# Antibody mutations against a nucleotidyltransferase domain-containing protein

The surface this antibody Fv covers belongs to a bacterial nucleotidyltransferase domain-containing protein. It spans a helix, the loop and strand that follow, and a separate acidic loop.

Target sequence: MLLHSPALNHATPSSEAVETLEEAVRRLVQHLAPERIYLFGSLSRAEATPDSDIDLLVIVSESSLPRHRREALAYQSLWGMTAPIDVIVMTREEFQRGQQVSTSLPSTVIREGILLYERSKNG

Starting design: VH: QVQLQESGPGLVKPSQTLSLTCSFSGFSISERRTIVGWIRQPSGKGLEWLAHITYKDIEVYNPSLKSRLTISKDTSKNQVSLKITSVTAADTAVYFCARLLQKRNYVESWGQGTLVTVSS VL: DIQMTQSTSSLSASVGDRVTITCRASQSVGHNLNWYQQKPGKAVKLLIYWASKLYSGVPSRFSGSGSGTDYTLTISSLQQEDFATYFCQQSKFIPVTFGQGTKLEIK

Predicted starting complex, target first:
Amino acid sequence: MLLHSPALNHATPSSEAVETLEEAVRRLVQHLAPERIYLFGSLSRAEATPDSDIDLLVIVSESSLPRHRREALAYQSLWGMTAPIDVIVMTREEFQRGQQVSTSLPSTVIREGILLYERSKNG
Amino acid sequence: QVQLQESGPGLVKPSQTLSLTCSFSGFSISERRTIVGWIRQPSGKGLEWLAHITYKDIEVYNPSLKSRLTISKDTSKNQVSLKITSVTAADTAVYFCARLLQKRNYVESWGQGTLVTVSS
Amino acid sequence: DIQMTQSTSSLSASVGDRVTITCRASQSVGHNLNWYQQKPGKAVKLLIYWASKLYSGVPSRFSGSGSGTDYTLTISSLQQEDFATYFCQQSKFIPVTFGQGTKLEIK
Repeated sequence: MLLHSPALNHATPSSEAVETLEEAVRRLVQHLAPERIYLFGSLSRAEATPDSDIDLLVIVSESSLPRHRREALAYQSLWGMTAPIDVIVMTREEFQRGQQVSTSLPSTVIREGILLYERSKNG
Repeated sequence: QVQLQESGPGLVKPSQTLSLTCSFSGFSISERRTIVGWIRQPSGKGLEWLAHITYKDIEVYNPSLKSRLTISKDTSKNQVSLKITSVTAADTAVYFCARLLQKRNYVESWGQGTLVTVSS
Repeated sequence: DIQMTQSTSSLSASVGDRVTITCRASQSVGHNLNWYQQKPGKAVKLLIYWASKLYSGVPSRFSGSGSGTDYTLTISSLQQEDFATYFCQQSKFIPVTFGQGTKLEIK
């Protein structure tokens, strides 16, 4: 699963940062049942400082909630963690549609993001 | 120097909407990791967290009160507001504005509080 | 909701005394436990965060300890200015919740 991703191990050298990402992914998977979770932003580009935010994109199959409500739920599931984690939550359709625009977040994540979690098919 | 100051109506009649404003200085709600929220204390009772809003516009509400609460911010005025609808005597309390940092989730700075009494 | 219990509502002590105030959580909150000081007419002050870390500018006579469900605030040598009400607060779970407070009074 997440801990065994070669990309994560190479992109996030600090053991404390890895533990934080693992816990965040665990909580997001538990509460949002996503298809995928990507790391993006300064941390995915090895440009992070000690005060950098952790930026995650969560992709869910579908949702009846508007984006801001989905993101509030993600924020609440991560409450109590010691690092600031910013989460954007898209549906699969929103993510696919965004890829048609080269400057969009979905296109940027495909180019530069690090896949942290992907749901197993039929499992 | 961080300062927060609450203002409110003092007296509100039952069933009305209570509106509170927090004016602050020494920081901006847009600053990274900044959270501003509201906490109340009924007379002789413990503190109760009500709501907070983050620098990324995430609004979080106490579930027991969620349907009656609205938090909002006005970054240009350095203000955060709370509205509580359909007030009753149970909403009589001292209301505090609070500044938190997302990093540790503790209240770093408090306002002095403003008393709101709900009475006919 | 996580209930925070301060079993002692009022405590009398003299200047120079060592004072311990306790706080219990209804389930584990780990290190996400903070302590505050409240005096009438004044803004509430943060004393201890992360269960045991002293906030900037707080005198070293204050210390915190505990993890899991049981926590203490200790004042090693009570000063005149320490007579106040002290609250614990958990921040692991939403809604964040506070203890009822322990009022420390001069004997």

Numbering runs sequentially along each chain. Binder residues are labeled VH or VL, and all others belong to the target. The helix presents His68, Glu71, Ala72, Tyr75 and Gln76. The next loop runs through Trp79 to Pro84, the strand carries Asp86, and the acidic loop holds Asp51 and Asp53.

Every structure and effect on binding described here comes from computation, not experiment.

## Trial 1: VH I35L and VH K103R

VH Ile35 grazes Tyr75, and VH Lys103 forms a salt bridge with Asp51. The double variant shows far poorer predicted binding than the starting design, which is retained. No reliable pose emerges, so contacts cannot explain the loss, and neither mutation can be singled out.

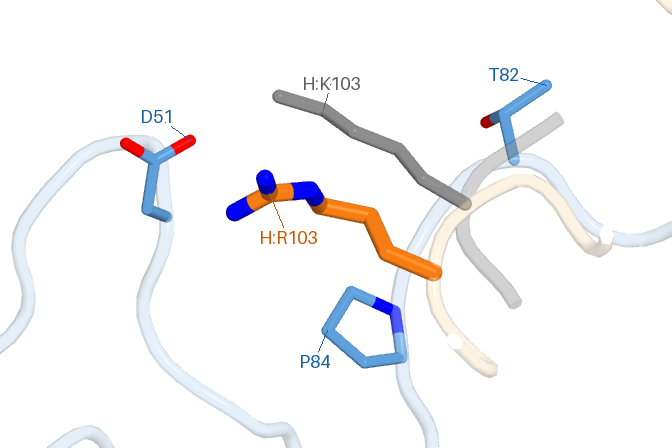
VH K103R is shown near Asp51, Thr82 and Pro84, with the old side chain gray, the new one orange and the target residues blue. Throughout, dashed lines are the polar contacts of just the one model drawn; the text goes by what most predictions agree on, which may be fewer bonds.

## Trial 2: VH I58Y and VL I94L

VH Ile58 rests against Glu71, Ala72 and Tyr75, and VL Ile94 against Gln76 and Trp79. The bottom line is improved predicted binding, and the pair becomes the best design so far.

Both positions keep their partners, while VH Tyr58 also reaches His68 and the VH Asp57 backbone hydrogen-bonds to that histidine. The aromatic ring plausibly helps by covering more of the helix, although the two mutations are not tested separately.

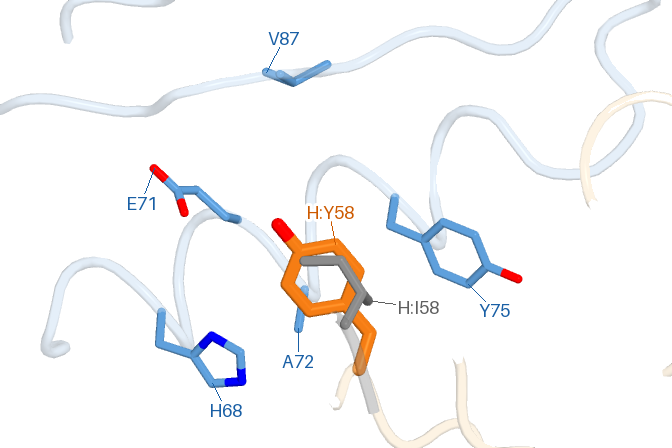
VH I58Y is shown with target His68, Glu71, Ala72 and Tyr75.

## Trial 3: VH I35P

VH Ile35, in CDR-H1, lightly contacts Tyr75 and Trp79. When I35P is modeled, the complex is destabilized, so isoleucine stays. Proline brushes only Tyr75, VH Lys56 loses its salt bridge to Asp86, and VH Lys103 leaves Pro84. Proline's restricted backbone may disturb the neighboring loops.

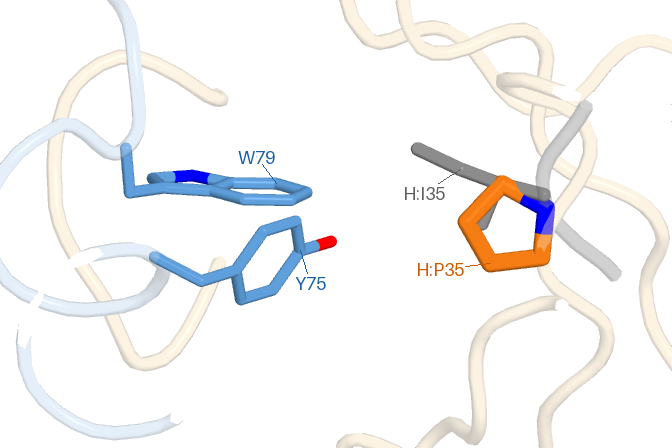
VH I35P is shown with target Tyr75 and Trp79.

## Trial 4: VH L100N

VH Leu100, in CDR-H3, just reaches Trp79. The variant is predicted to engage the target about as strongly as the best design so far, and is not kept. Asparagine is equally peripheral. VH Asn105 gains contact with Gly80 while VH Lys103 loses Pro84, changes that may offset each other.

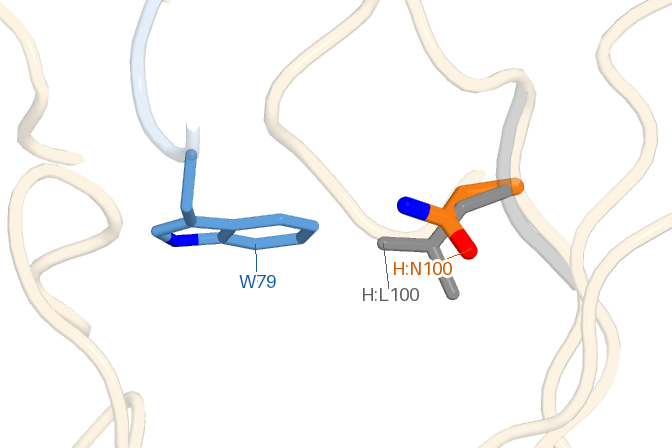
VH L100N is shown with target Trp79.

## Trial 5: VH K103G

In the best design so far, VH Lys103 of CDR-H3 lies against Pro84. The computation gives tighter binding for K103G, which is carried forward.

Glycine only skims Met81, Thr82 and Ala83, and VH His52 loses its packing against Tyr75, so the contacts do not explain the gain. Removing the side chain may relieve crowding or let the loop bend more easily.

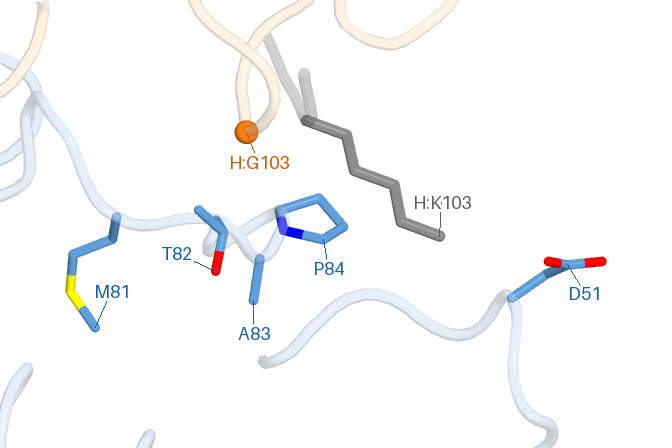
VH K103G is shown with target Asp51, Met81, Thr82, Ala83 and Pro84.

## Trial 6: VL L94F

VL Leu94, in CDR-L3, contacts Gln76 and Trp79. The prediction is a probable wash, and leucine stays. Phenylalanine keeps only Trp79, while VH Asn105 trades its Trp79 contact for a hydrogen bond to the Gly80 backbone. Either hydrophobic side chain seems adequate beside the tryptophan.

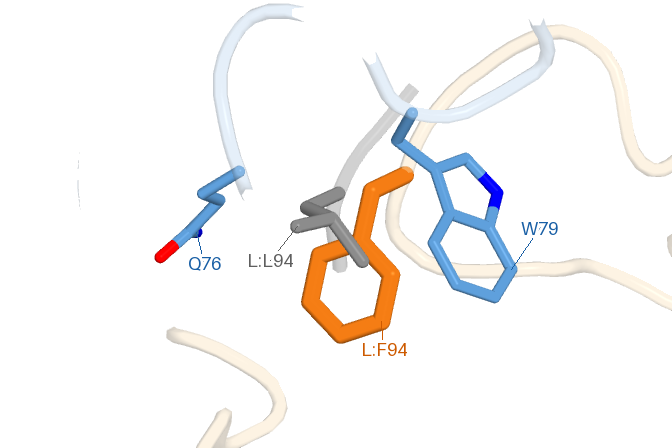
VL L94F is shown with target Gln76 and Trp79.

## Trial 7: VH R33P

VH Arg33, in CDR-H1, hydrogen-bonds to the Asp51 backbone, forms a salt bridge with Asp53 and leans on Pro84. The R33P variant shows essentially unchanged predicted binding and is not adopted.

Proline makes no lasting target contact, though VH Arg32 now touches Asp86. The lost polar contacts may be worth little, since charged groups give up favorable interactions with water to form them.

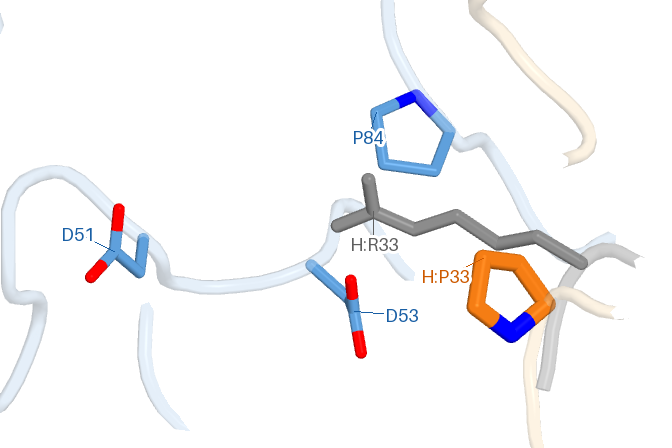
VH R33P is shown with target Asp51, Asp53 and Pro84.

## Trial 8: VH Q102I

VH Gln102, in CDR-H3, sits against Tyr75 and hydrogen-bonds to the Ile85 backbone. On balance, predicted binding is unaffected, and glutamine stays. Isoleucine keeps the packing without the hydrogen bond, and VH Tyr55 loses its bond to Asp86. Covering Tyr75 may be what matters most here.

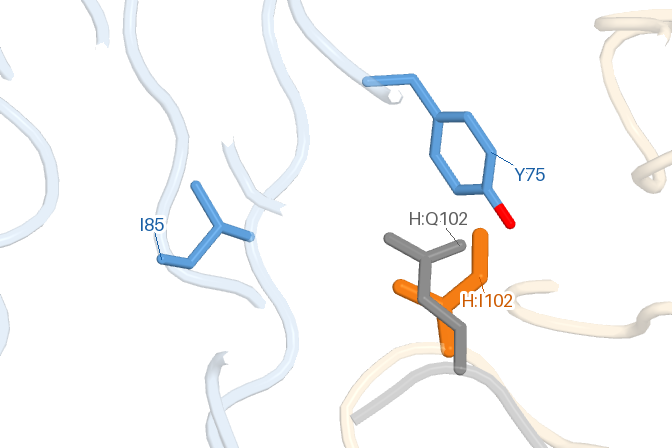
VH Q102I is shown with target Tyr75 and Ile85.

## Trial 9: VH K56R

VH Lys56, in CDR-H2, forms a salt bridge with Asp86. When K56R is modeled, the complex is about as stable as before, so lysine remains. Arginine makes the same bridge, suggesting that either positive side chain serves.

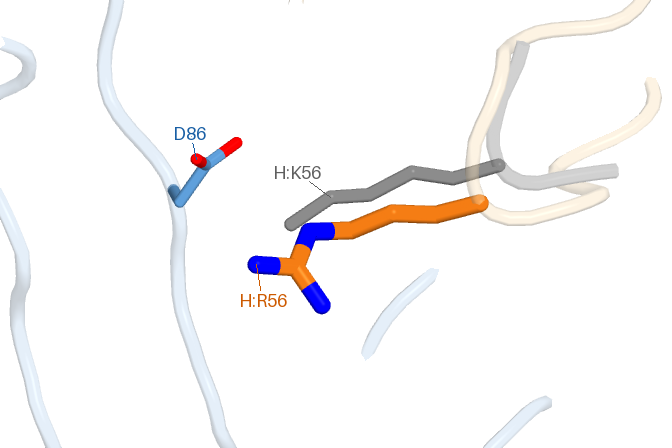
VH K56R is shown with target Asp86.

## Trial 10: VH I35M

VH Ile35 makes only glancing contact with Tyr75 and Trp79. The variant is predicted to engage the target less strongly than the best design so far, and is dropped.

Methionine packs against both rings, so more contact need not mean a better interface. Together with the leucine and proline variants, this suggests that isoleucine's β-branched shape supports the surrounding binder structure.

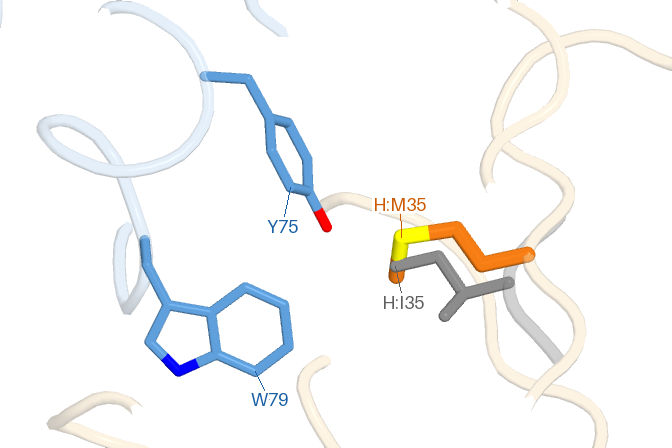
VH I35M is shown with target Tyr75 and Trp79.

## Trial 11: VH R32H

VH Arg32, in CDR-H1, now lies against Asp53 and forms a salt bridge with it. The model points to a probable tie, and arginine stays. Histidine keeps the packing and offers a hydrogen bond, which apparently substitutes for the charge pair.

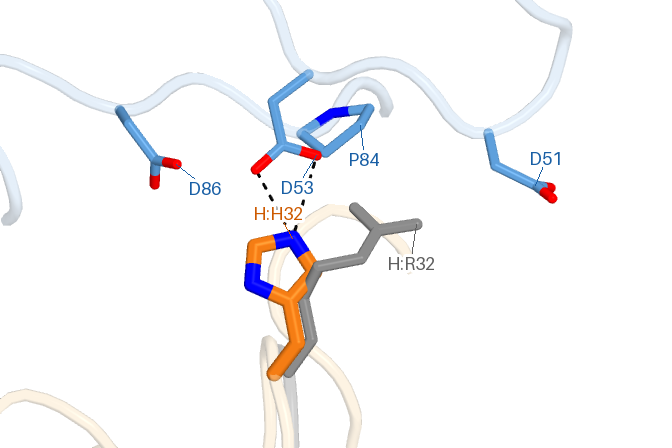
VH R32H is shown with target Asp51, Asp53, Pro84 and Asp86.

## Trial 12: VH K56Y and VL L94W

VH Lys56 pairs with Asp86, and VL Leu94 contacts Gln76 and Trp79. Computed binding is far weaker, and both mutations are discarded.

The pose shifts. VH Tyr56 meets His68 and Ala72, VL Trp94 scarcely reaches Trp79, and VH His52 loses its hydrogen bond to Tyr75. VH Arg32 switches from Asp53 to Glu71, and VH Arg33 from Pro84 to Asp86. Lost charge, added bulk or both may displace the binder.

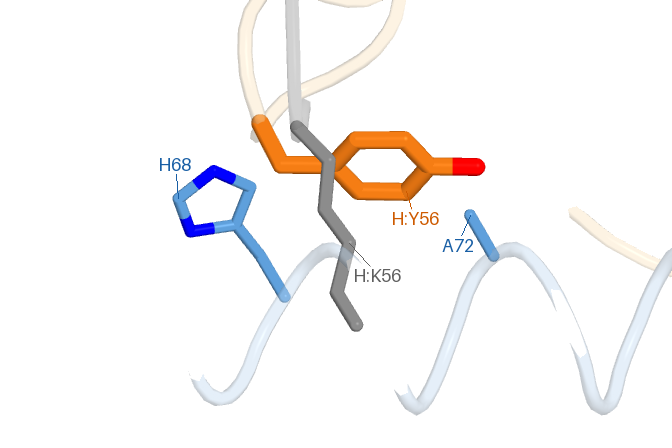
VH K56Y is shown with target His68 and Ala72, with the old binder laid onto the new pose.

## Trial 13: VH Y55L and VH G103V

VH Tyr55, in CDR-H2, hydrogen-bonds to Asp86, while VH Gly103 skims Met81, Thr82 and Ala83. This variant shows far poorer predicted binding and is set aside.

Leucine has no hydroxyl and finds no steady partner. Valine presses against Thr82, Ala83 and Pro84, and CDR-H3 gains hydrogen bonds to the target backbone, but VH Gln102 moves from Tyr75 to Pro84. Either the missing tyrosine or the rearranged loop could account for the loss.

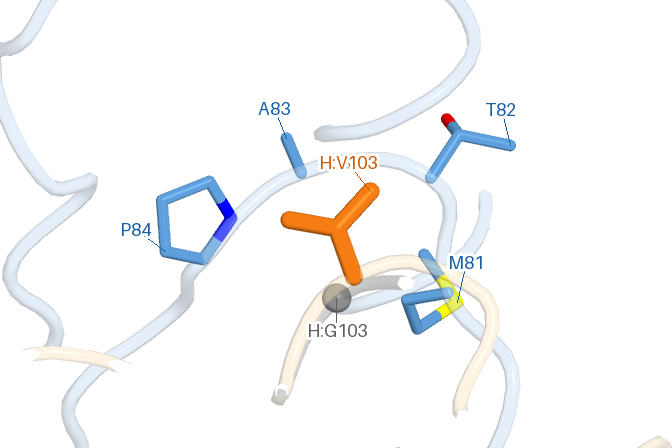
VH G103V is shown with target Met81, Thr82, Ala83 and Pro84.

## Trial 14: VL F93S

VL Phe93, in CDR-L3, brushes Trp79. The upshot is improved predicted binding, and F93S joins the best design so far.

Serine's own contact is just as marginal. However, VH Asn105 leaves Trp79 and hydrogen-bonds to the Gly80 backbone, and VL Asn32 settles against Gly80. The smaller residue may let its neighbors fit the target loop better. The same VH Asn105 exchange brings no predicted gain with VL L94F, so it is unlikely to be the whole explanation.

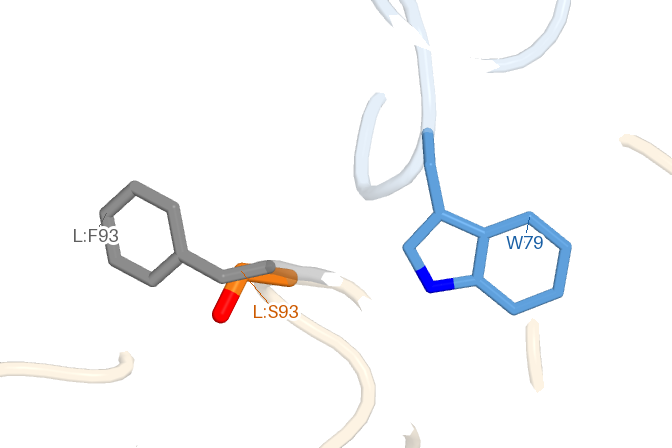
VL F93S is shown with target Trp79.

## Trial 15: VH R32K

VH Arg32 forms a salt bridge with Asp53. When R32K is modeled, the stability of the complex is essentially unaffected, and arginine is retained. Lysine keeps the bridge and also packs against Asp53. As with histidine, another polar partner seems sufficient.

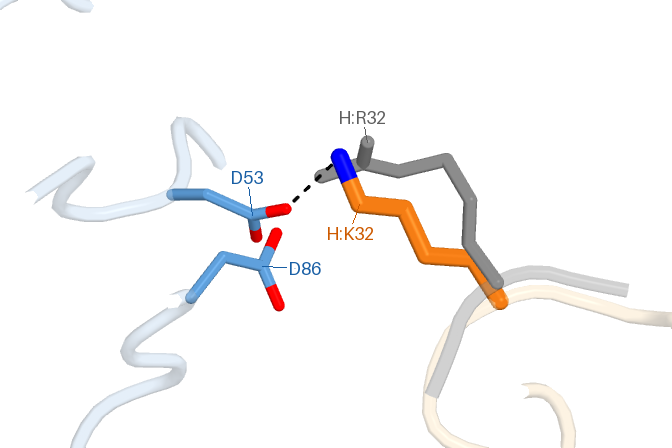
VH R32K is shown with target Asp53 and Asp86.

## The design with VH I58Y, VH K103G, VL I94L and VL F93S

The best design overall combines these mutations and is predicted to bind far better than the start.

Final design: VH: QVQLQESGPGLVKPSQTLSLTCSFSGFSISERRTIVGWIRQPSGKGLEWLAHITYKDYEVYNPSLKSRLTISKDTSKNQVSLKITSVTAADTAVYFCARLLQGRNYVESWGQGTLVTVSS VL: DIQMTQSTSSLSASVGDRVTITCRASQSVGHNLNWYQQKPGKAVKLLIYWASKLYSGVPSRFSGSGSGTDYTLTISSLQQEDFATYFCQQSKSLPVTFGQGTKLEIK

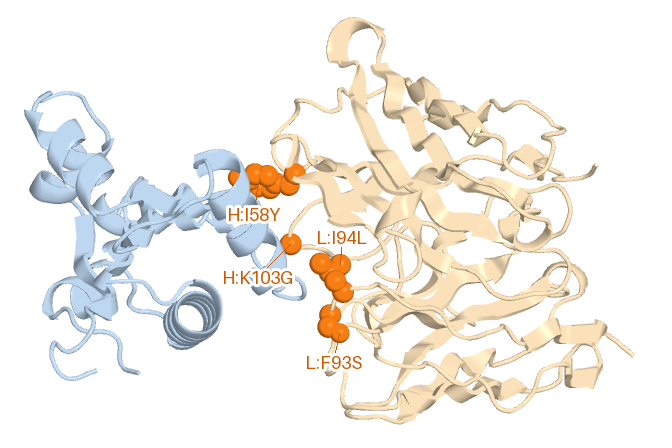
The whole complex is shown with the target pale blue, the binder pale orange and the side chains that differ from the start as orange spheres.

## What this target wants from a binder

The predictions favor aromatic and moderately sized hydrophobic side chains around Tyr75 and Trp79. VH Tyr58 spans the helix, with VH Thr54, VH Val60 and VH Gln102 also covering Tyr75. VH His52 links both target rings, while VL Leu94 and VL Val96 lie against Trp79.

Along the following loop, they favor glycine at VH 103 and serine at VL 93, small residues that make little contact themselves. VH Asn105 and VL Asn32 supply hydrogen bonds to the Gly80 backbone, and VL Trp50 covers Thr82.

At Asp86, the favored design offers a hydrogen-bond donor at VH 55 and a positive charge at VH 56. The acidic loop appears less demanding, accepting histidine or lysine at VH 32 and even proline at VH 33.

The predictions disfavor replacing VH Ile35 with proline or methionine. They weigh most heavily against three pairs whose individual effects remain unresolved: VH I35L with VH K103R, VH K56Y with VL L94W, and VH Y55L with VH G103V.